Designing a minibinder for the split barrel domain of a general stress protein

The binder covers a patch of strands, flanked by loops and a short stretch of helix, on a general stress protein with an FMN-binding split barrel domain. The structures described here are computational predictions, and each outcome comes from assessing the modelled interface, with nothing measured.

Target sequence: MHLKEKIATIIQGQRTGVLSTVRNDKPHSAFMMFFHEDFVLYVATDRNSKKITDIKKNSNVHVLLGREGKKLDEDYIEVEGIASIEEDQTLKNKFWTNSLKRWLLGAEDPNYVLIKINPDTIYYIDSAGTTEPEFLRL

Starting binder, 88 residues: SSSSEEEANKEELEDALSELLEIIDEYLQVDPDDEEEREALYRELVAMKRRALEALERVDYDSLPPRVRVFLRAALSFVRSLEEQRAQ

Folding the sequences together gives this model.
């Protein structure tokens, strides 16, 4: 299986991963649900969240995403990318799920925004612990 | 007993962490209006956090792969934040 197909399989099969942002020159990480279009990742959040503040000051982000999240000895990817704030209502409606009611009132909540993550480099790390991770530049 | 025991302890921690990550994924996807399922998942999160912390006591943290350390810290922080919200 080609590298691009292996990466796509992880992105398509896994919704939960770790988003890391820079805050006061330090990494801050949180579990997020990820949505996607092709290799572009999205996270639904509140516009007043600390992650939005982080991204406005430093748009560099890192994503750690496993195949299914069931075992840590499975393959995973690391995404290095640039984050921006996406407010397009069509995309917000597309990614809306009732689980987001934990934070937001509904798909038309004025506080509902998407963090759009444009990948620069995606590293594929298999569970066998190869010496060099494969990577895809985008 | 040292090398084999160390691998067994790490495997136990990684199994507990993998289960915790699966439950976090389910919790993040549950409809919050389904209170019975949400509460059942919350109880599982707390129980699995306890199991992961107990397993962690037998492991040299610095010997864990970097990805395991990232997932572990994020998962424990996630459950702690939920516990704090309920205490308020």
């Amino acid at each position: 299986m080609h590298l691009k197909e292996k990466i796509a399989t992880i992105i398509q099969g896994q919704r939960t991963g770790v988003l890391s942002t820079v805050r006061n020159d330090k990494p801050h990480s949180a579990f997020m649900m990820f949505f996607h279009e092709d290799f572009v990742l999205y996270v639904a959040t509140d516009r007043n969240s600390k992650k939005i503040t982080d991204i406005k000051k430093n748009s560099n982000v890192h994503v750690l995403l496993g195949r299914e999240g069931k075992k840590l000895d499975e393959d995973y990817i690391e995404v290095e990318g640039i984050a921006s704030i996406e407010e397009d209502q069509t995309l917000k409606n597309k990614f809306w799920t009732n689980s987001l009611k934990r934070w937001l009132l509904g798909a038309e909540d004025p506080n509902y925004v998407l963090i759009k993550i444009n990948p620069d480099t995606i590293y594929y790390i298999d569970s066998a612990g190869t010496t060099e991770p494969e990577f895809l530049r985008l | 007993s040292s090398s084999s025991e160390e691998e067994a302890n790490k495997e136990e921690l990684e199994d507990a962490l993998s289960e915790l990550l699966e439950i976090i994924d389910e919790y993040l996807q549950v409809d919050p209006d389904d209170e019975e399922e949400r509460e059942a998942l919350y109880r599982e999160l707390v129980a699995m956090k306890r199991r992961a912390l107990e397993a962690l006591e037998r492991v040299d943290y610095d010997s864990l792969p970097p990805r395991v350390r990232v997932f572990l810290r994020a998962a424990l922080s996630f459950v702690r934040s939920l516990e704090e919200q309920r205490a308020q």

The target's strands present V18, F31, M33, L64 and Y76, and its helix presents N98, S99, K101 and R102. The binder meets them with its first and third helices and a loop. Each mutant is made from the running best, initially the starting design, and compared with it.

Binder L17, in the first helix, rests against target L72. Is L17A a predicted upgrade? No, more of a sidegrade. Alanine still reaches L72, which suggests that the rest of the leucine side chain adds little. The starting design stays.

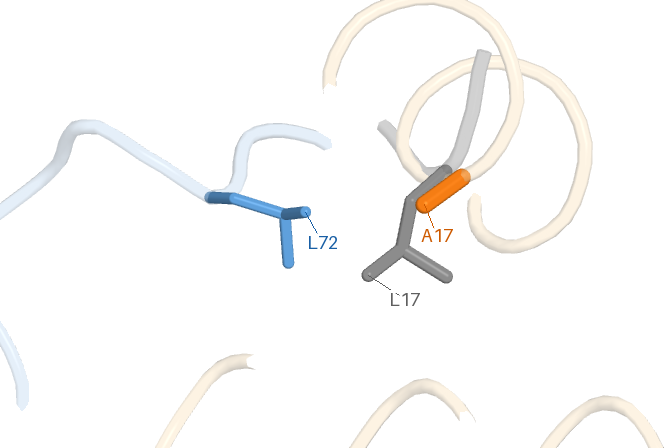
L17A beside target L72, with the old side chain in gray, the new one in orange and the target in blue. These views use one predicted model apiece and draw its polar contacts as dashes; the discussion ignores those that don't recur across predictions.

Next along that helix, S18 hydrogen bonds to the backbone of target K70 and L72. Does S18F reduce the binder's predicted affinity? Yes, it seems to fall sharply. The mutant cannot be placed reliably on the target. A bulky ring with no hydroxyl is probably a poor substitute for a small polar group lying against backbone.

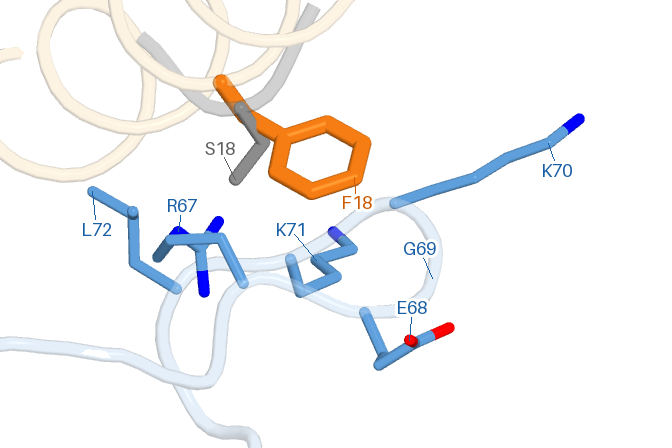
S18F with target residues R67 through L72.

In the binder's loop, D31 hydrogen bonds to target N98. If D31M were the only difference from the running best, would modelled binding remain the same? No, it would decrease greatly. No trustworthy binding arrangement emerges. Methionine cannot match a carboxylate as a hydrogen bond acceptor, so the likely cost is the link to N98.

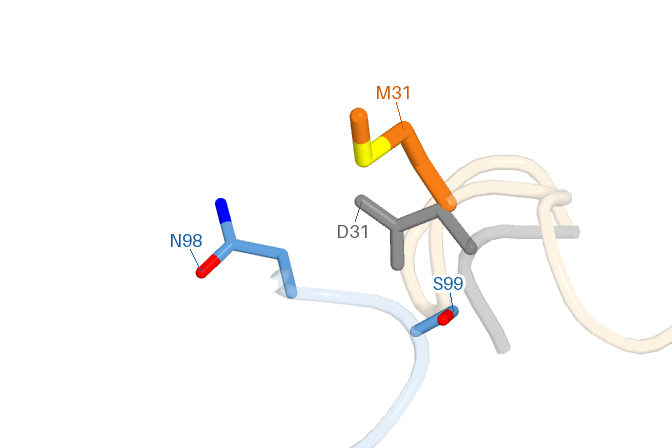
D31M with target N98 and S99.

Near the end of the first helix, L28 lies against target M33, while its backbone hydrogen bonds to S99 and R102. Does the L28N mutant gain or lose predicted affinity? It loses affinity. Its position on the target becomes uncertain. Asparagine could in principle make the same backbone bonds, so the trouble is more plausibly a polar amide replacing a nonpolar contact with methionine.

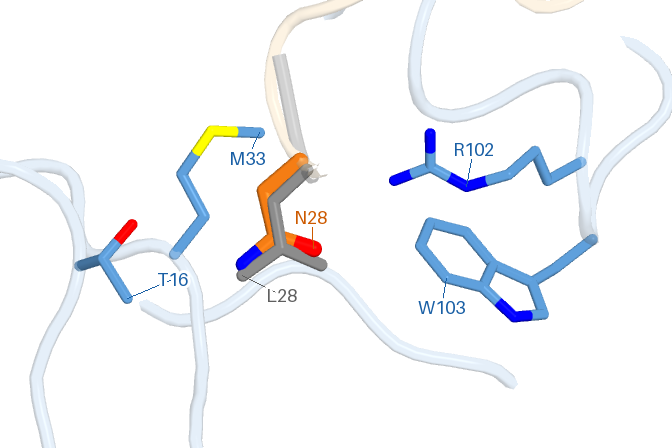
L28N with target T16, M33, R102 and W103.

Binder D25, also in the first helix, both touches target T16 and hydrogen bonds to it. Is D25L an upgrade in the model? No, a downgrade. The prediction settles on no dependable complex. Leucine is close to aspartate in size but cannot bond to a threonine hydroxyl, suggesting that polarity matters here.

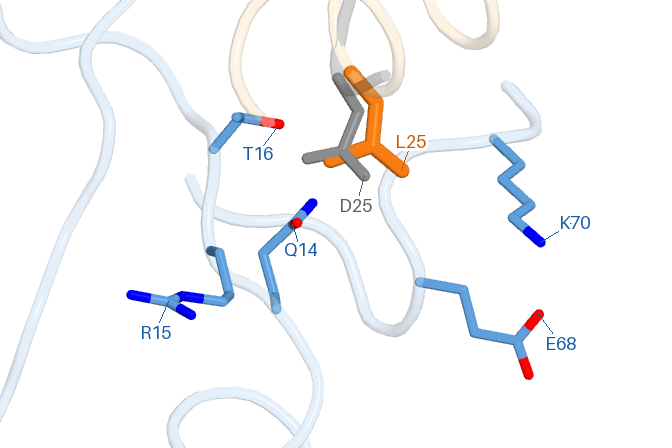
D25L with target Q14, R15, T16, E68 and K70.

Its neighbor I24 sits against target F31. Does I24F reduce the computed affinity? Yes, affinity seems to decrease. The new ring still meets F31, and binder V30 gains a backbone hydrogen bond to target R102. However, binder D25 no longer packs against T16, and binder D33 loses its salt bridge to K101. The larger side chain may shift the binder enough to disturb these other contacts.

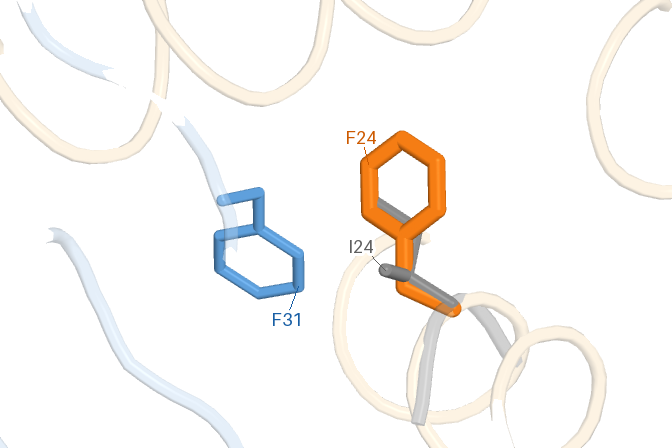
I24F beside target F31.

Earlier in the first helix, D15 only grazes target K71. If D15E were the only difference, would predicted binding remain the same? Yes, about the same. Glutamate has a longer reach toward the lysine but makes no lasting contact, so this position probably lies at the fringe of the interface. The change is not kept.

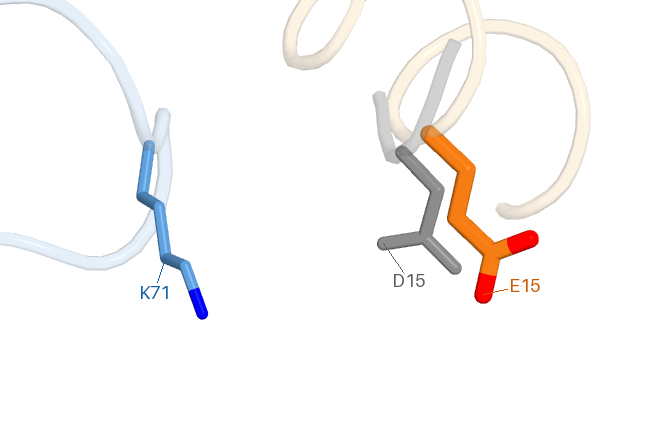
D15E near target K71.

Back at binder S18, the serine bonds to the backbone of target K70 and L72. Does the S18M mutant gain or lose affinity in the prediction? It loses affinity, though less than S18F does. Again the binder's placement is unreliable. Both replacements add bulk and remove the hydroxyl, and either could be responsible, although methionine's flexibility may soften the cost.

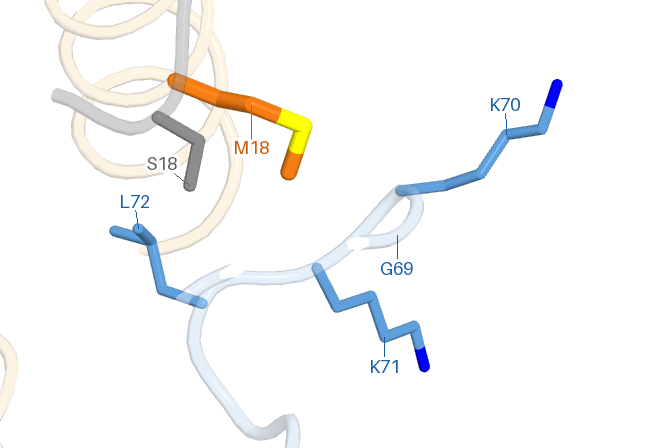
S18M with target G69, K70, K71 and L72.

Binder D33, in the loop, forms a salt bridge with target K101. Is D33Y a predicted upgrade? No, a downgrade. The model offers no convincing way for this mutant to sit. Tyrosine is uncharged, so losing the attraction to the lysine is a reasonable explanation.

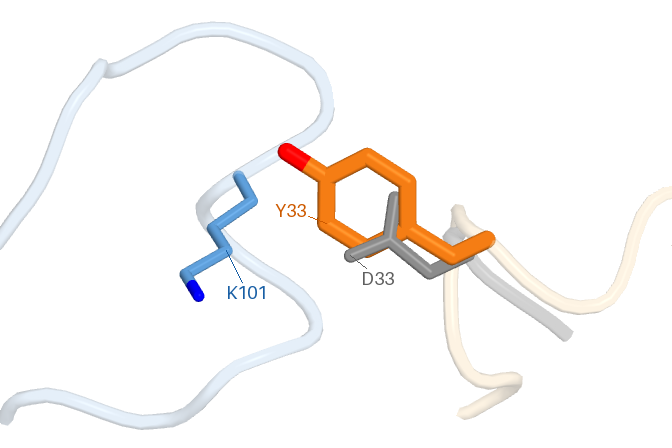
D33Y beside target K101.

In the third helix, V70 nestles against target V18 and L64. Does V70I reduce the modelled affinity? No, affinity seems steady. Isoleucine keeps both partners, and binder P32 picks up a contact with target R102. The nonpolar patch apparently has room for an extra carbon without rewarding it, and valine stays.

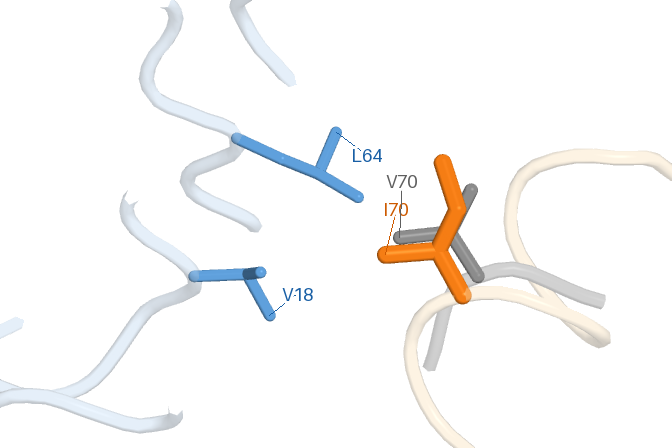
V70I with target V18 and L64.

Binder D15 has just its glancing contact with target K71. If D15Y were the only difference, would computed binding remain the same? Yes, it would hardly move. Like glutamate, tyrosine finds no consistent partner. With two such different side chains tolerated, the position appears to contribute little, and the starting design remains the running best.

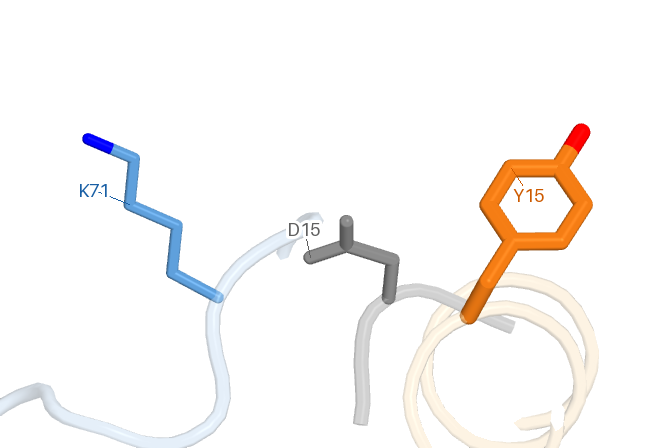
D15Y near target K71.

Binder L76, in the third helix, has no regular contact with the target. Does the L76D mutant gain or lose predicted affinity? It gains affinity and becomes the running best. The aspartate makes no regular contact either, and the only addition is that binder L28 now leans on target T16. The contacts do not really explain the gain, which may be an indirect effect on how the helices sit.

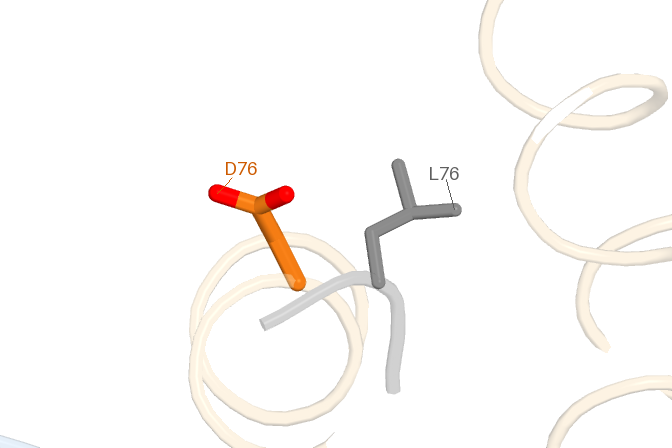
L76D, with no target residue close enough to be drawn.

With L76D in place, L21 in the first helix touches target F31 and K70. Is L21I an upgrade in the model? Yes, an upgrade, and it is carried forward with L76D. Isoleucine keeps F31 but leaves K70, and binder L28 loses its recent contact with T16. The gain therefore does not come from added contacts. Perhaps branching closer to the backbone gives a better fit against the aromatic ring.

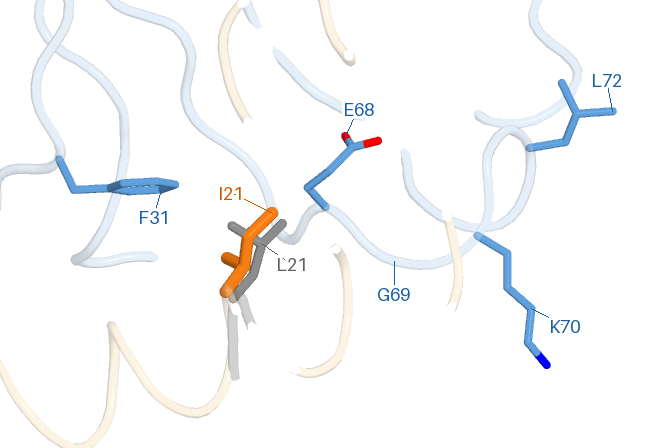
L21I with target F31, E68, G69, K70 and L72.

The binder's new I21 rests on target F31. Does I21A reduce the predicted affinity? Yes, it seems to drop steeply, so isoleucine stays. Alanine only brushes F31 and K70. Taken with leucine and isoleucine, this suggests that the position needs enough nonpolar bulk to cover the ring, and that a lone methyl leaves a gap.

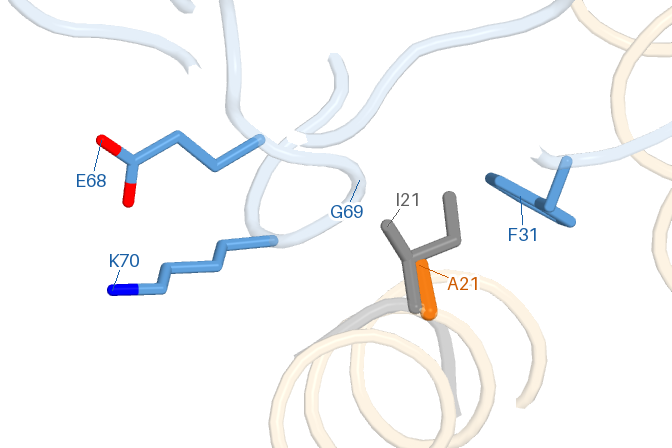
I21A with target F31, E68, G69 and K70.

In the running best, R67 of the binder's third helix lies against target L64, E68 and Y76 and forms a salt bridge with E68. If R67Y were the only difference, would modelled binding remain the same? No, it would decrease greatly. Tyrosine retains L64 and Y76 but loses E68 altogether. Arginine's value probably lies in combining a long, flexible stem for packing with a positive tip for the glutamate.

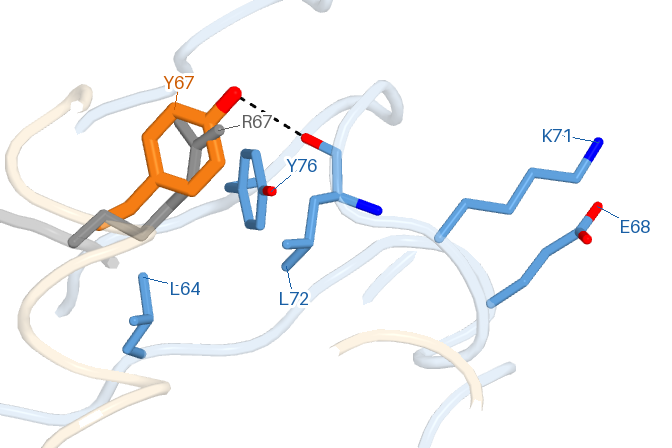
R67Y with target L64, E68, K71, L72 and Y76.

The same binder R67 spans target L64 and Y76 and pairs with E68. Does the R67E mutant gain or lose computed affinity? It loses affinity, though less than R67Y does. Glutamate keeps L64 and Y76 and adds a hydrogen bond to Y76, but it too loses E68. Elsewhere, binder L28 regains target T16, while binder V70 slips off V18. The missing salt bridge is the likely shared cost. Charge alone cannot explain why glutamate fares better than tyrosine, so its flexibility or new hydrogen bond may partly compensate.

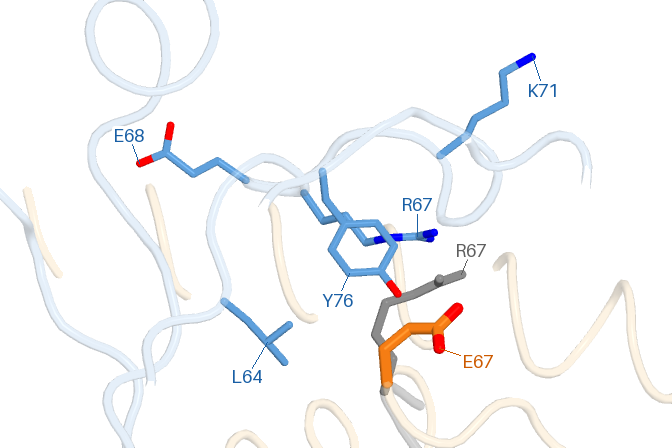
R67E with target L64, R67, E68, K71 and Y76.

The best design overall carries L21I and L76D. Its predicted binding is far better than that of the starting design, and its interface is modelled with confidence.

Final binder: SSSSEEEANKEELEDALSELIEIIDEYLQVDPDDEEEREALYRELVAMKRRALEALERVDYDSLPPRVRVFLRAADSFVRSLEEQRAQ

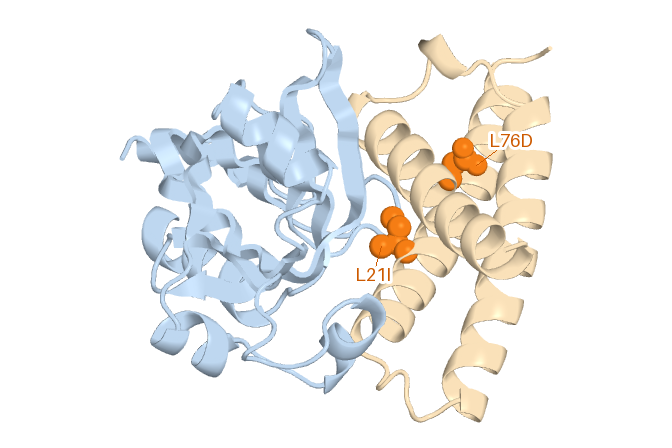
The whole final complex, with the target in pale blue, the binder in pale orange and the side chains of L21I and L76D as orange spheres.

The predictions favor a well-fitted nonpolar center around target F31, V18 and L64, covered by binder I21, I24, V70, F71 and A74. Position 21 does best with isoleucine among the residues tried and poorly with alanine. Position 24 prefers isoleucine to an aromatic ring, while 70 accepts valine or isoleucine. F71 and A74 are untested.

Around this center, the predictions favor matched polar partners: binder D25 for target T16, D33 for K101, and R67 for E68. They also favor keeping the small hydroxyl of binder S18, the carboxylate of D31 and the nonpolar side chain of L28, although S18 and D31 are not among the final model's contacts. Binder position 15 tolerates varied side chains, 17 tolerates alanine, and 76 prefers aspartate to leucine for reasons that remain unclear. The changes to avoid, by these predictions, are trading polar partners for nonpolar or aromatic bulk, making 28 polar, shrinking 21 and removing the positive charge at 67.